# Nanobody binding to a DUF4926 domain-containing protein

The starting design is a nanobody (VHH) that sits across the strands and neighboring loops of a DUF4926 domain-containing protein, using its CDRs and part of its framework. All the structures and binding outcomes described here come from computation, and none has been measured.

Target sequence, possibly a single domain of the protein: MNEVTNPELGAELGLAPGDTVEMVTDEWDFVAEKGERGKITHFLLDAGTTFVYVLFGDAHFPFTADEIKKVEVGQ

Starting design: QVQLQESGGGLVQAGGSLRLSCAVSGITSDIQIMYWYRQAPGKQRELVAIIFRSGSKDYADSAKGRFTISRDNTKNTVYLQMDNLKPEDTAVYYCNALIDKRRYWGQGTQVTVSS

Structure prediction before any mutation:
């Protein structure tokens, strides 16, 4: 059974399911502290906005692209 | 200035129901997402329910089948109907709104479910 991940929505943002991202804002510190890393699971388009679902530990939440950044090797 | 006001919490016996409200005021833009979260003593906050601008909804596994999120766009208010309440639902419930790429938090409302 295949999970729907909507990878085309992510590709427009330079992101893919399974990517590691880092929290860049303090506004979510009850979910993840700034600098904490999580993994992208899937994407959702709603009313013109692409949301990025990220798993930070046990917390699975939709974020906007400006709240996270992709982690590159050596960073 | 944007304000979120939760209401509807209280003490209820197990098996009972409560309806929480989150009223949003001071906005000039449409609300993109409304969330309900909860935090029990000594635990991290957990997501309970989400309603998107389109009306699409998502629920945590612990809420599915018992809780219903809904929205009145004319009042900028979101509701959480909680049925068949259990002692483990005891927590402070918070709403959050995403408006114009900024997030706003309410102060929370206490829900206590006695056995």
């Amino acid at each position: 059974m295949n999970e729907v991940t909507n990878p085309e929505l992510g590709a427009e943002l330079g992101l893919a399911p399974g990517d590691t991202v880092e929290m860049v804002t303090d506004e979510w510190d009850f979910v993840a502290e700034k600098g904490e890393r999580g993994k992208i699971t899937h994407f959702l388009l709603d009313a013109g906005t692409t949301f990025v679902y990220v798993l930070f530990g046990d917390a699975h939440f939709p974020f906007t692209a400006d709240e996270i950044k992709k982690v590159e090797v050596g960073q | 200035q944007v304000q979120l006001q939760e209401s509807g919490g209280g003490l209820v016996q197990a098996g009972g129901s409560l309806r929480l409200s989150c009223a949003v005021s001071g906005i000039t833009s449409d609300i993109q997402i409304m969330y309900w979260y909860r935090q029990a003593p000594g635990k991290q906050r957990e997501l309970v329910a989400i309603i998107f601008r389109s009306g699409s909804k998502d629920y945590a596994d612990s809420a599915k089948g018992r809780f219903t999120i809904s929205r009145d766009n004319t009042k900028n208010t979101v509701y959480l109907q909680m049925d068949n309440l259990k002692p483990e639902d005891t927590a402070v419930y918070y709403c959050n709104a995403l408006i114009d790429k900024r997030r706003y938090w309410g102060q929370g409302t206490q829900v206590t479910v006695s056995s």

Numbering is sequential along each chain, not by an antibody scheme.

In CDR2, F52 lies over target L44, D46 and F51, while R53 and S54 hydrogen-bond to target D46, and D58 to target Y53. Binder I33 and L98 also rest against target F51. Binder Y35, Y37, R45 and L47 share an aromatic patch formed by target W28, F30 and F61. In CDR3, R103 leans on target W28 and forms a salt bridge with target E67.

Each mutant is made from, and compared with, the working design, meaning the best one so far. All edits are to the binder.

## CDR3 position 103 and target W28 and E67

The mutant with S56I and R103Y ranks about the same as the starting design. Isoleucine trades serine's faint contact with target D46 for packing against target L44. Tyrosine lies along target E27, W28 and E67, replacing the salt bridge with a hydrogen bond, and binder Y37 also reaches target W28. The new packing may offset the lost charge pair. Neither edit is kept.

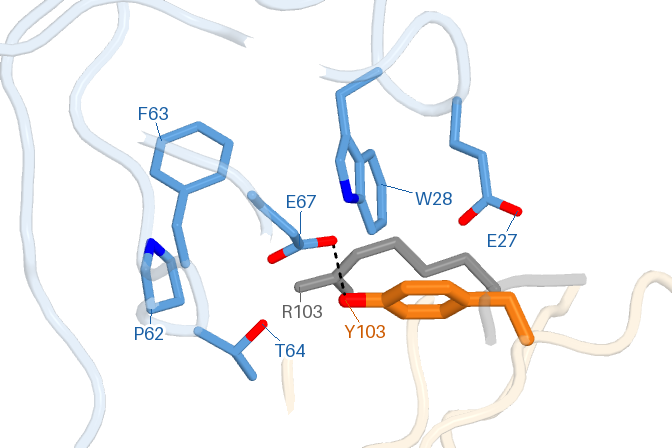
R103Y near target E27, W28 and E67, with the old side chain in gray, the new one in orange and target residues in blue. Throughout, dashed lines are the polar contacts of just the one model drawn; the text goes by what most predictions agree on, which may be fewer bonds.

With R53W and R103N, predicted affinity decreases. The arginines contact target D46 and A47 from position 53, and target W28 and E67 from position 103. The mutant cannot be placed reliably, so its contacts are unknown. Asparagine may be too short to stand in for arginine, but the bulky tryptophan could also be responsible.

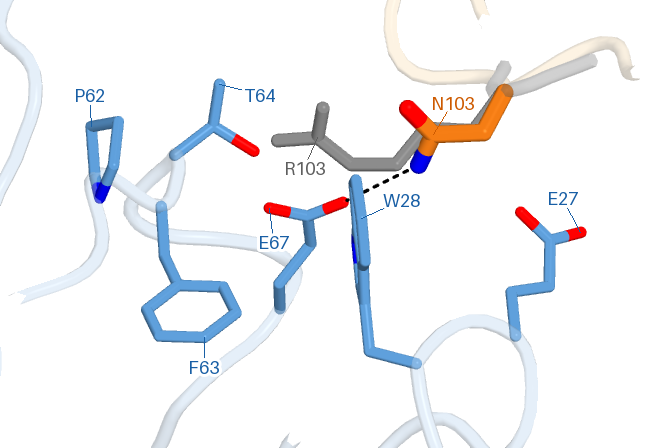
R103N beside target W28, P62 and E67.

## CDR2 and the target's strands

Combining F52H, S54T, D58V and L98M gives a mutant that ranks worse. No dependable binding geometry emerges. Histidine is smaller and more polar than the phenylalanine covering target L44 and F51, and valine cannot reproduce aspartate's hydrogen bond to target Y53. Either could matter, as could the other edits.

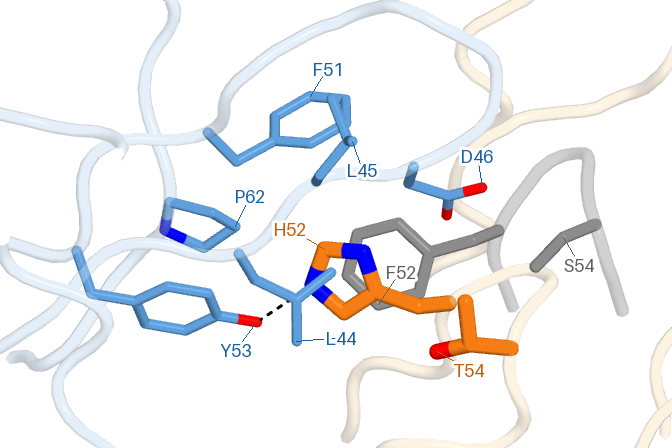
F52H and S54T with target L44, D46 and F51.

S54G with L98Q leaves predicted affinity essentially unchanged, and the working design stays. Glycine loses serine's side-chain hydrogen bond to target D46 but keeps the backbone one, and binder S56 picks up a bond to that aspartate. Glutamine only grazes target F51 and T64, and binder Q32 loses its bond to target T49. These losses appear tolerable, perhaps because S56 compensates.

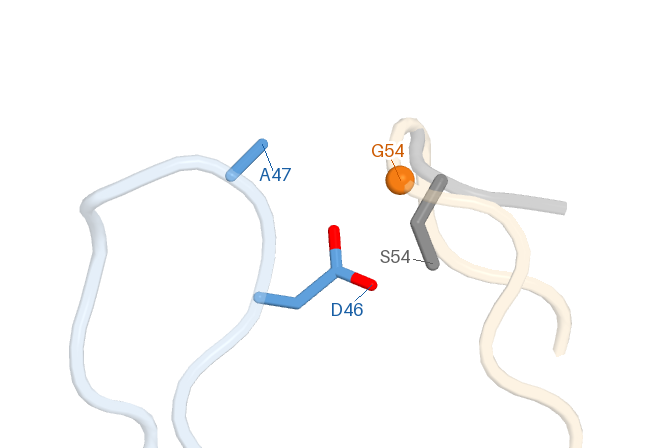
S54G next to target D46 and A47.

Predicted affinity is far lower for the mutant carrying I50Y, F52Y, S54N and S56N. Each edit enlarges a CDR2 side chain, including those against target P62, L44 and F51. Crowding is a plausible cause, though the modelled complex is too uncertain to show it.

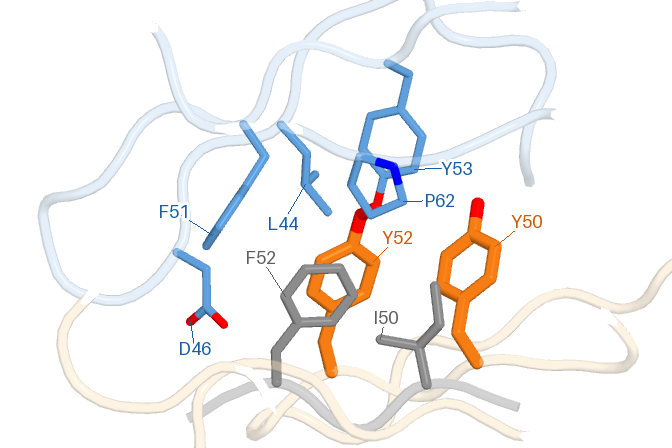
F52Y and I50Y near target L44, F51, Y53 and P62.

The pair S56H and D58I is expected to reduce affinity. Histidine merely brushes target L44, D46 and Y53, adding little over serine. Isoleucine sits against target Y53 but gives up aspartate's hydrogen bond, which suggests that this tyrosine prefers a polar partner.

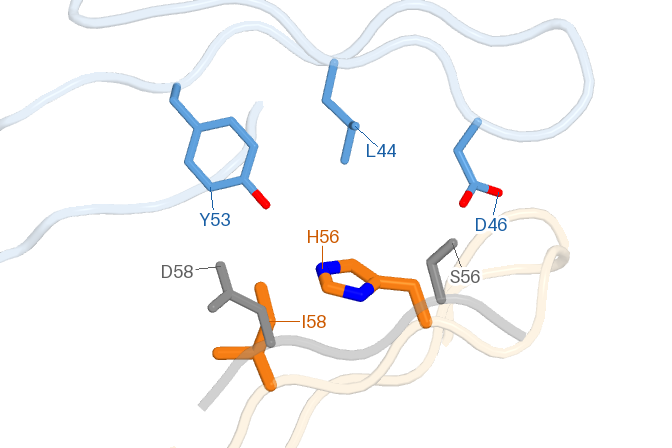
S56H and D58I with target L44, D46 and Y53.

## The aromatic patch and the surface around target F51

Y35V together with D58M ranks worse. Valine still meets target F61 but no longer reaches target W28 as the tyrosine ring does. Methionine, like isoleucine before it, exchanges the hydrogen bond to target Y53 for nonpolar contact. Both losses may contribute.

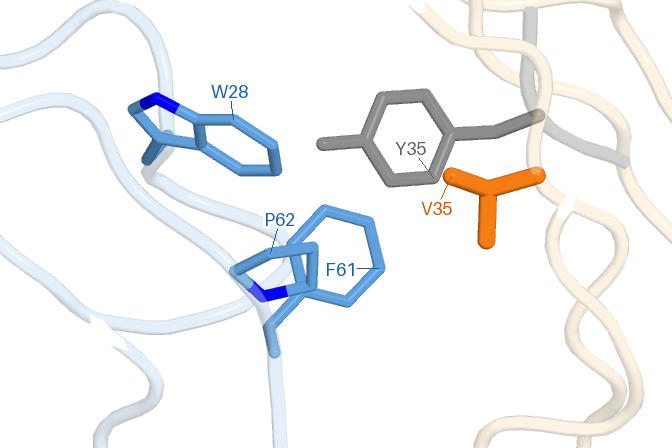
Y35V facing target W28, F61 and P62.

When F52Y is paired with R103G, predicted affinity decreases sharply. There is no trustworthy pose to inspect. Glycine removes the side chain that engages target W28 and E67, while tyrosine adds a hydroxyl that may fit poorly near the nonpolar target L44 and F51.

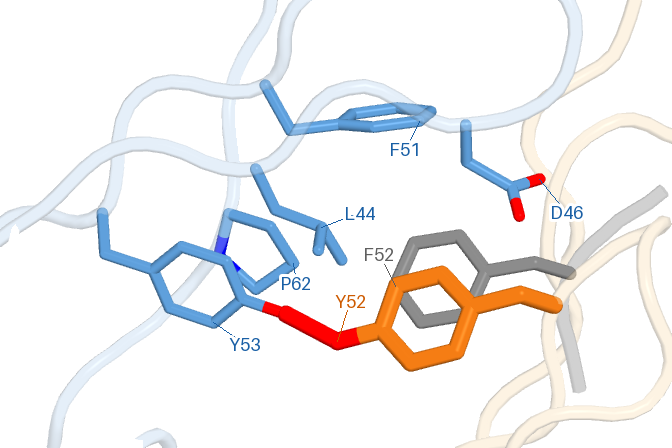
F52Y among target L44, D46, F51 and Y53.

I50V plus S54A ranks level with the working design and is not carried forward. The shorter valine loosens the contact with target P62. Alanine, like glycine, retains just the backbone hydrogen bond to target D46, again suggesting that the serine hydroxyl is dispensable in this setting.

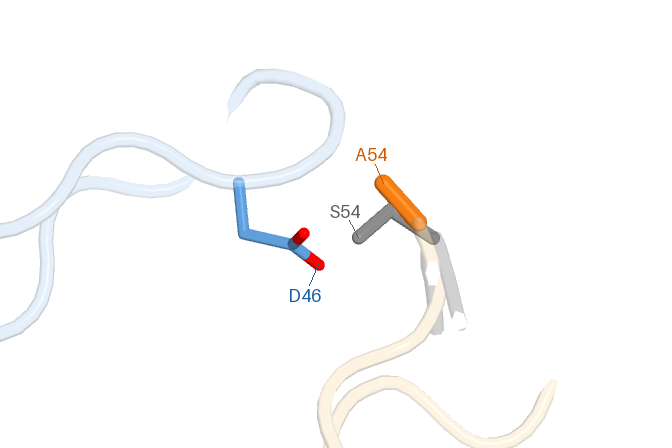
S54A beside target D46.

The mutant with S54T, S56G, L98G and R103S ranks far worse, and its position on the target is uncertain. It strips away the CDR3 side chains that meet target F51, W28 and E67, and the new glycines may make the loops more flexible. No single edit can be assigned the loss.

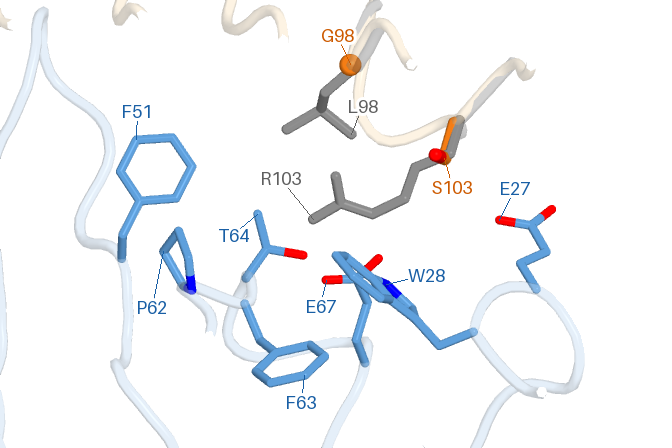
R103S and L98G, laid onto the working design's pose, near target W28, F51 and E67.

Predicted affinity increases with I33L and R53Q, and this mutant becomes the working design. Leucine rests on target F51 as isoleucine does, and glutamine preserves both the backbone bond to target D46 and the contact with target A47. These unchanged contacts do not explain the gain.

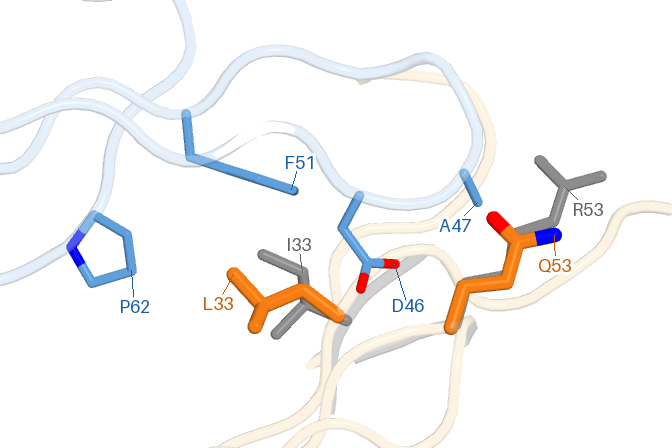
R53Q and I33L with target D46, A47 and F51.

## The region around target P62 and W28

Against the updated working design, I50K with N96H has lower predicted affinity. Lysine still lies against target P62, but holding a charge beside that nonpolar ring may be costly. Histidine meets target W28, whereas asparagine only skims target F30. Binder Y37 also gains contact with target W28, while binder L47 comes away from target F61.

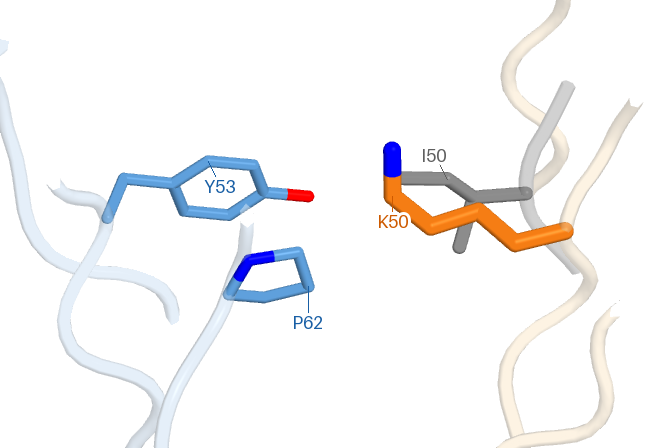
I50K near target Y53 and P62.

Y35I, S54Y and R103I together are expected to reduce affinity greatly. I35 still touches target W28 and F61, and Y54 keeps the backbone bond to target D46 while reaching target A47. I103 stays on target W28 but loses arginine's salt bridge to target E67 and its hydrogen bond to the backbone of target P62. Binder Q32 also lets go of target T49. These polar losses may outweigh the new contact of binder F52 with target P62 and a new salt bridge from binder K101 to target D66.

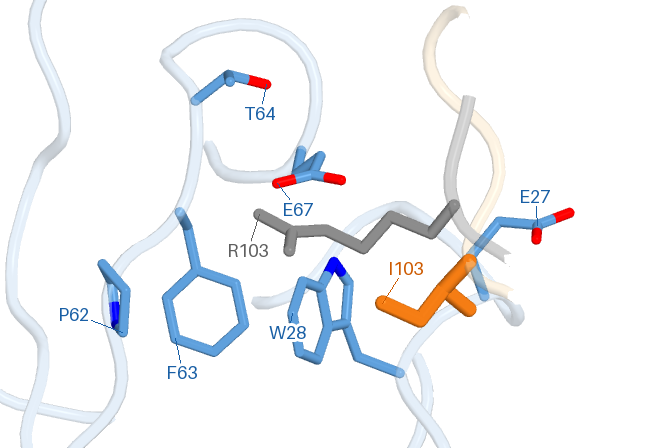
R103I with target W28, P62 and E67.

The L33Y and S54G mutant ranks worse. Tyrosine remains on target F51 and adds a hydrogen bond to the backbone of target P62, but the side-chain bonds from binder S54 to target D46 and from binder Q32 to target T49 disappear. Since an earlier mutant tolerates S54G, the rigid ring at position 33 is the likelier cause.

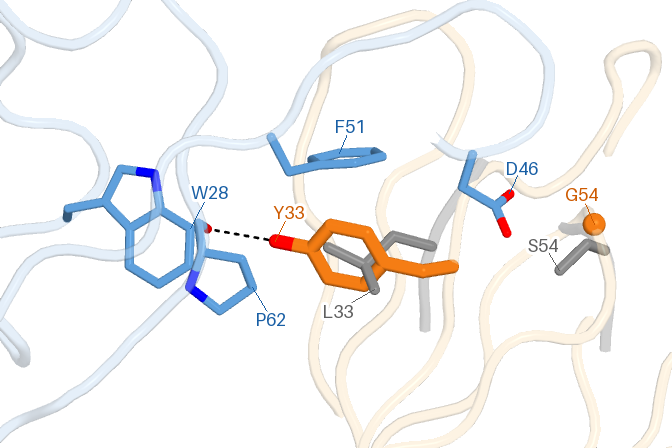
L33Y and S54G near target D46, F51 and P62.

With Q32L, L33M and S56I, predicted affinity is higher, and all three edits enter the working design. Methionine extends the contact at position 33 from target F51 to target F61 and P62, and binder F52 also settles against that proline. L32 gives up the hydrogen bond to target T49, and I56 makes only glancing contact with target L44 and D46. Methionine's flexible reach is a reasonable explanation, though it is not tested alone.

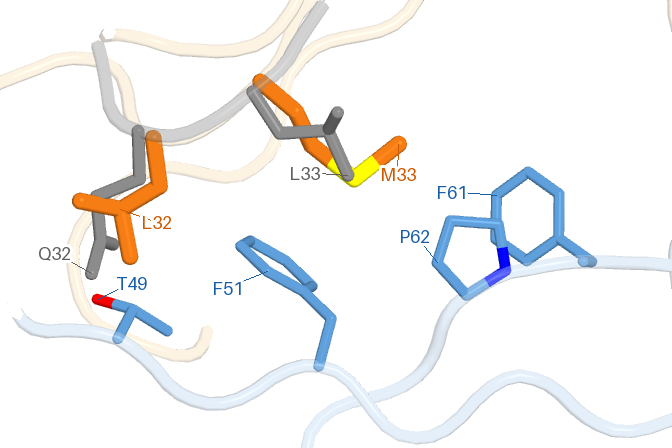
L33M and Q32L with target T49, F51, F61 and P62.

F52Y, Q53K and R103M make a mutant that ranks far worse. Its binding geometry is unresolved. In the working design, F52 is surrounded by target L44, D46, F51, Y53 and P62, possibly leaving no room for a hydroxyl. Methionine cannot replace arginine's polar bonds to target E67 and P62, and the effect of lysine near target D46 is unclear.

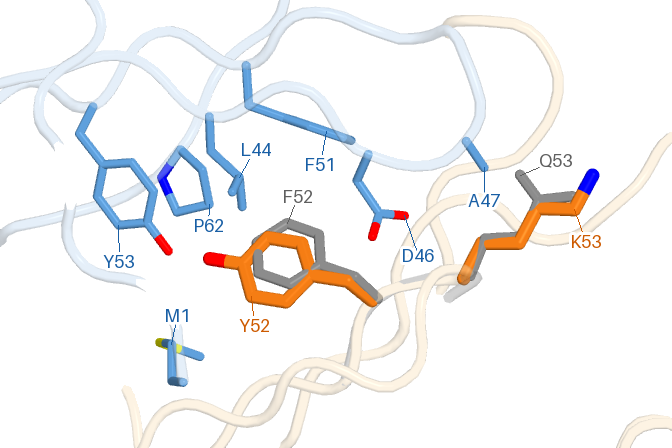
F52Y and Q53K, laid onto the working design's pose, near target L44, D46, A47 and F51.

The combination of M34T, K57I, N96S and R103H is expected to enhance affinity and becomes the working design. Histidine gives up the salt bridge and the bond to target P62, but nestles against target W28 and F61 and hydrogen-bonds to target E67. Target W28 also gains a hydrogen bond with binder Y35 and contact with binder W105. The gain may come from this closer fit around the tryptophan. T34, I57 and S96 make no lasting contact with the target, though they could help indirectly.

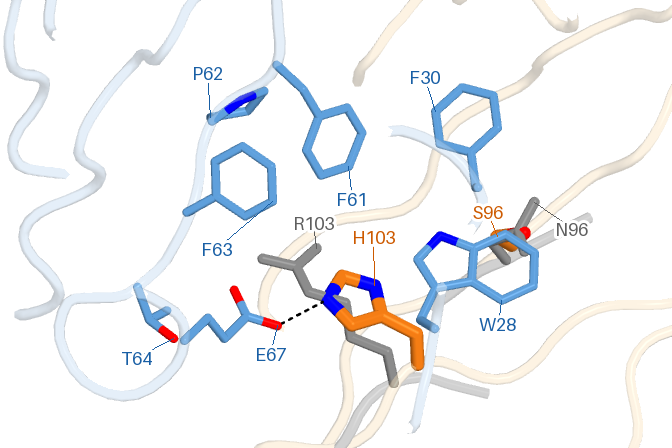
R103H and N96S among target W28, F30, F61 and E67.

## The whole interface

The best design carries Q32L, I33M, M34T, R53Q, S56I, K57I, N96S and R103H. It ranks far better than the starting design, and its interface is predicted with confidence.

Final design: QVQLQESGGGLVQAGGSLRLSCAVSGITSDILMTYWYRQAPGKQRELVAIIFQSGIIDYADSAKGRFTISRDNTKNTVYLQMDNLKPEDTAVYYCSALIDKRHYWGQGTQVTVSS

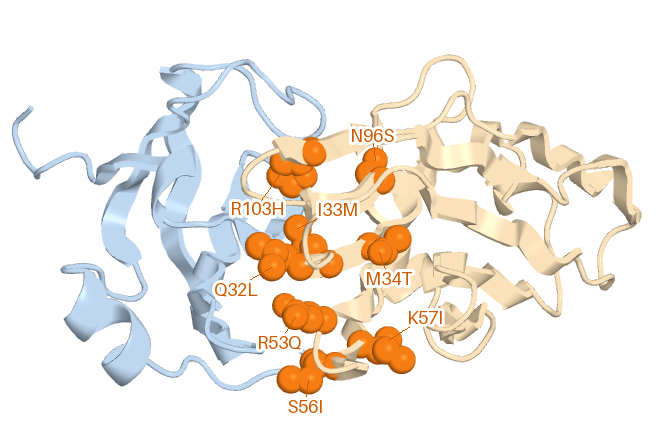
The final complex, with the target in pale blue, the binder in pale orange and side chains that differ from the start as orange spheres.

## What this target wants from a binder

Every mutant combines edits, so preferences at single positions are inferences. Over target L44, F51, F61 and P62, the predictions favor a nonpolar binder surface: flexible methionine at 33, phenylalanine at 52 and an aliphatic residue at 50, supported by L47, I56 and L98.

Around target W28, they favor binder Y35 and W105, plus a flat side chain at 103 that can also hydrogen-bond to target E67. Histidine fills that role in the best design, and arginine and tyrosine appear workable. Nearby, binder Y37 and R45 cover target F30, and R45 pairs with target D29.

The favored polar anchors in CDR2 are the backbone at 53 and 54 for target D46, preferably with a small residue at 54, and aspartate at 58 for target Y53.

The predictions disfavor mutants with tyrosine or histidine at 52, tyrosine at 33, lysine or tyrosine at 50, an aliphatic residue at 35, a nonpolar residue at 58, or a small or purely nonpolar side chain at 103.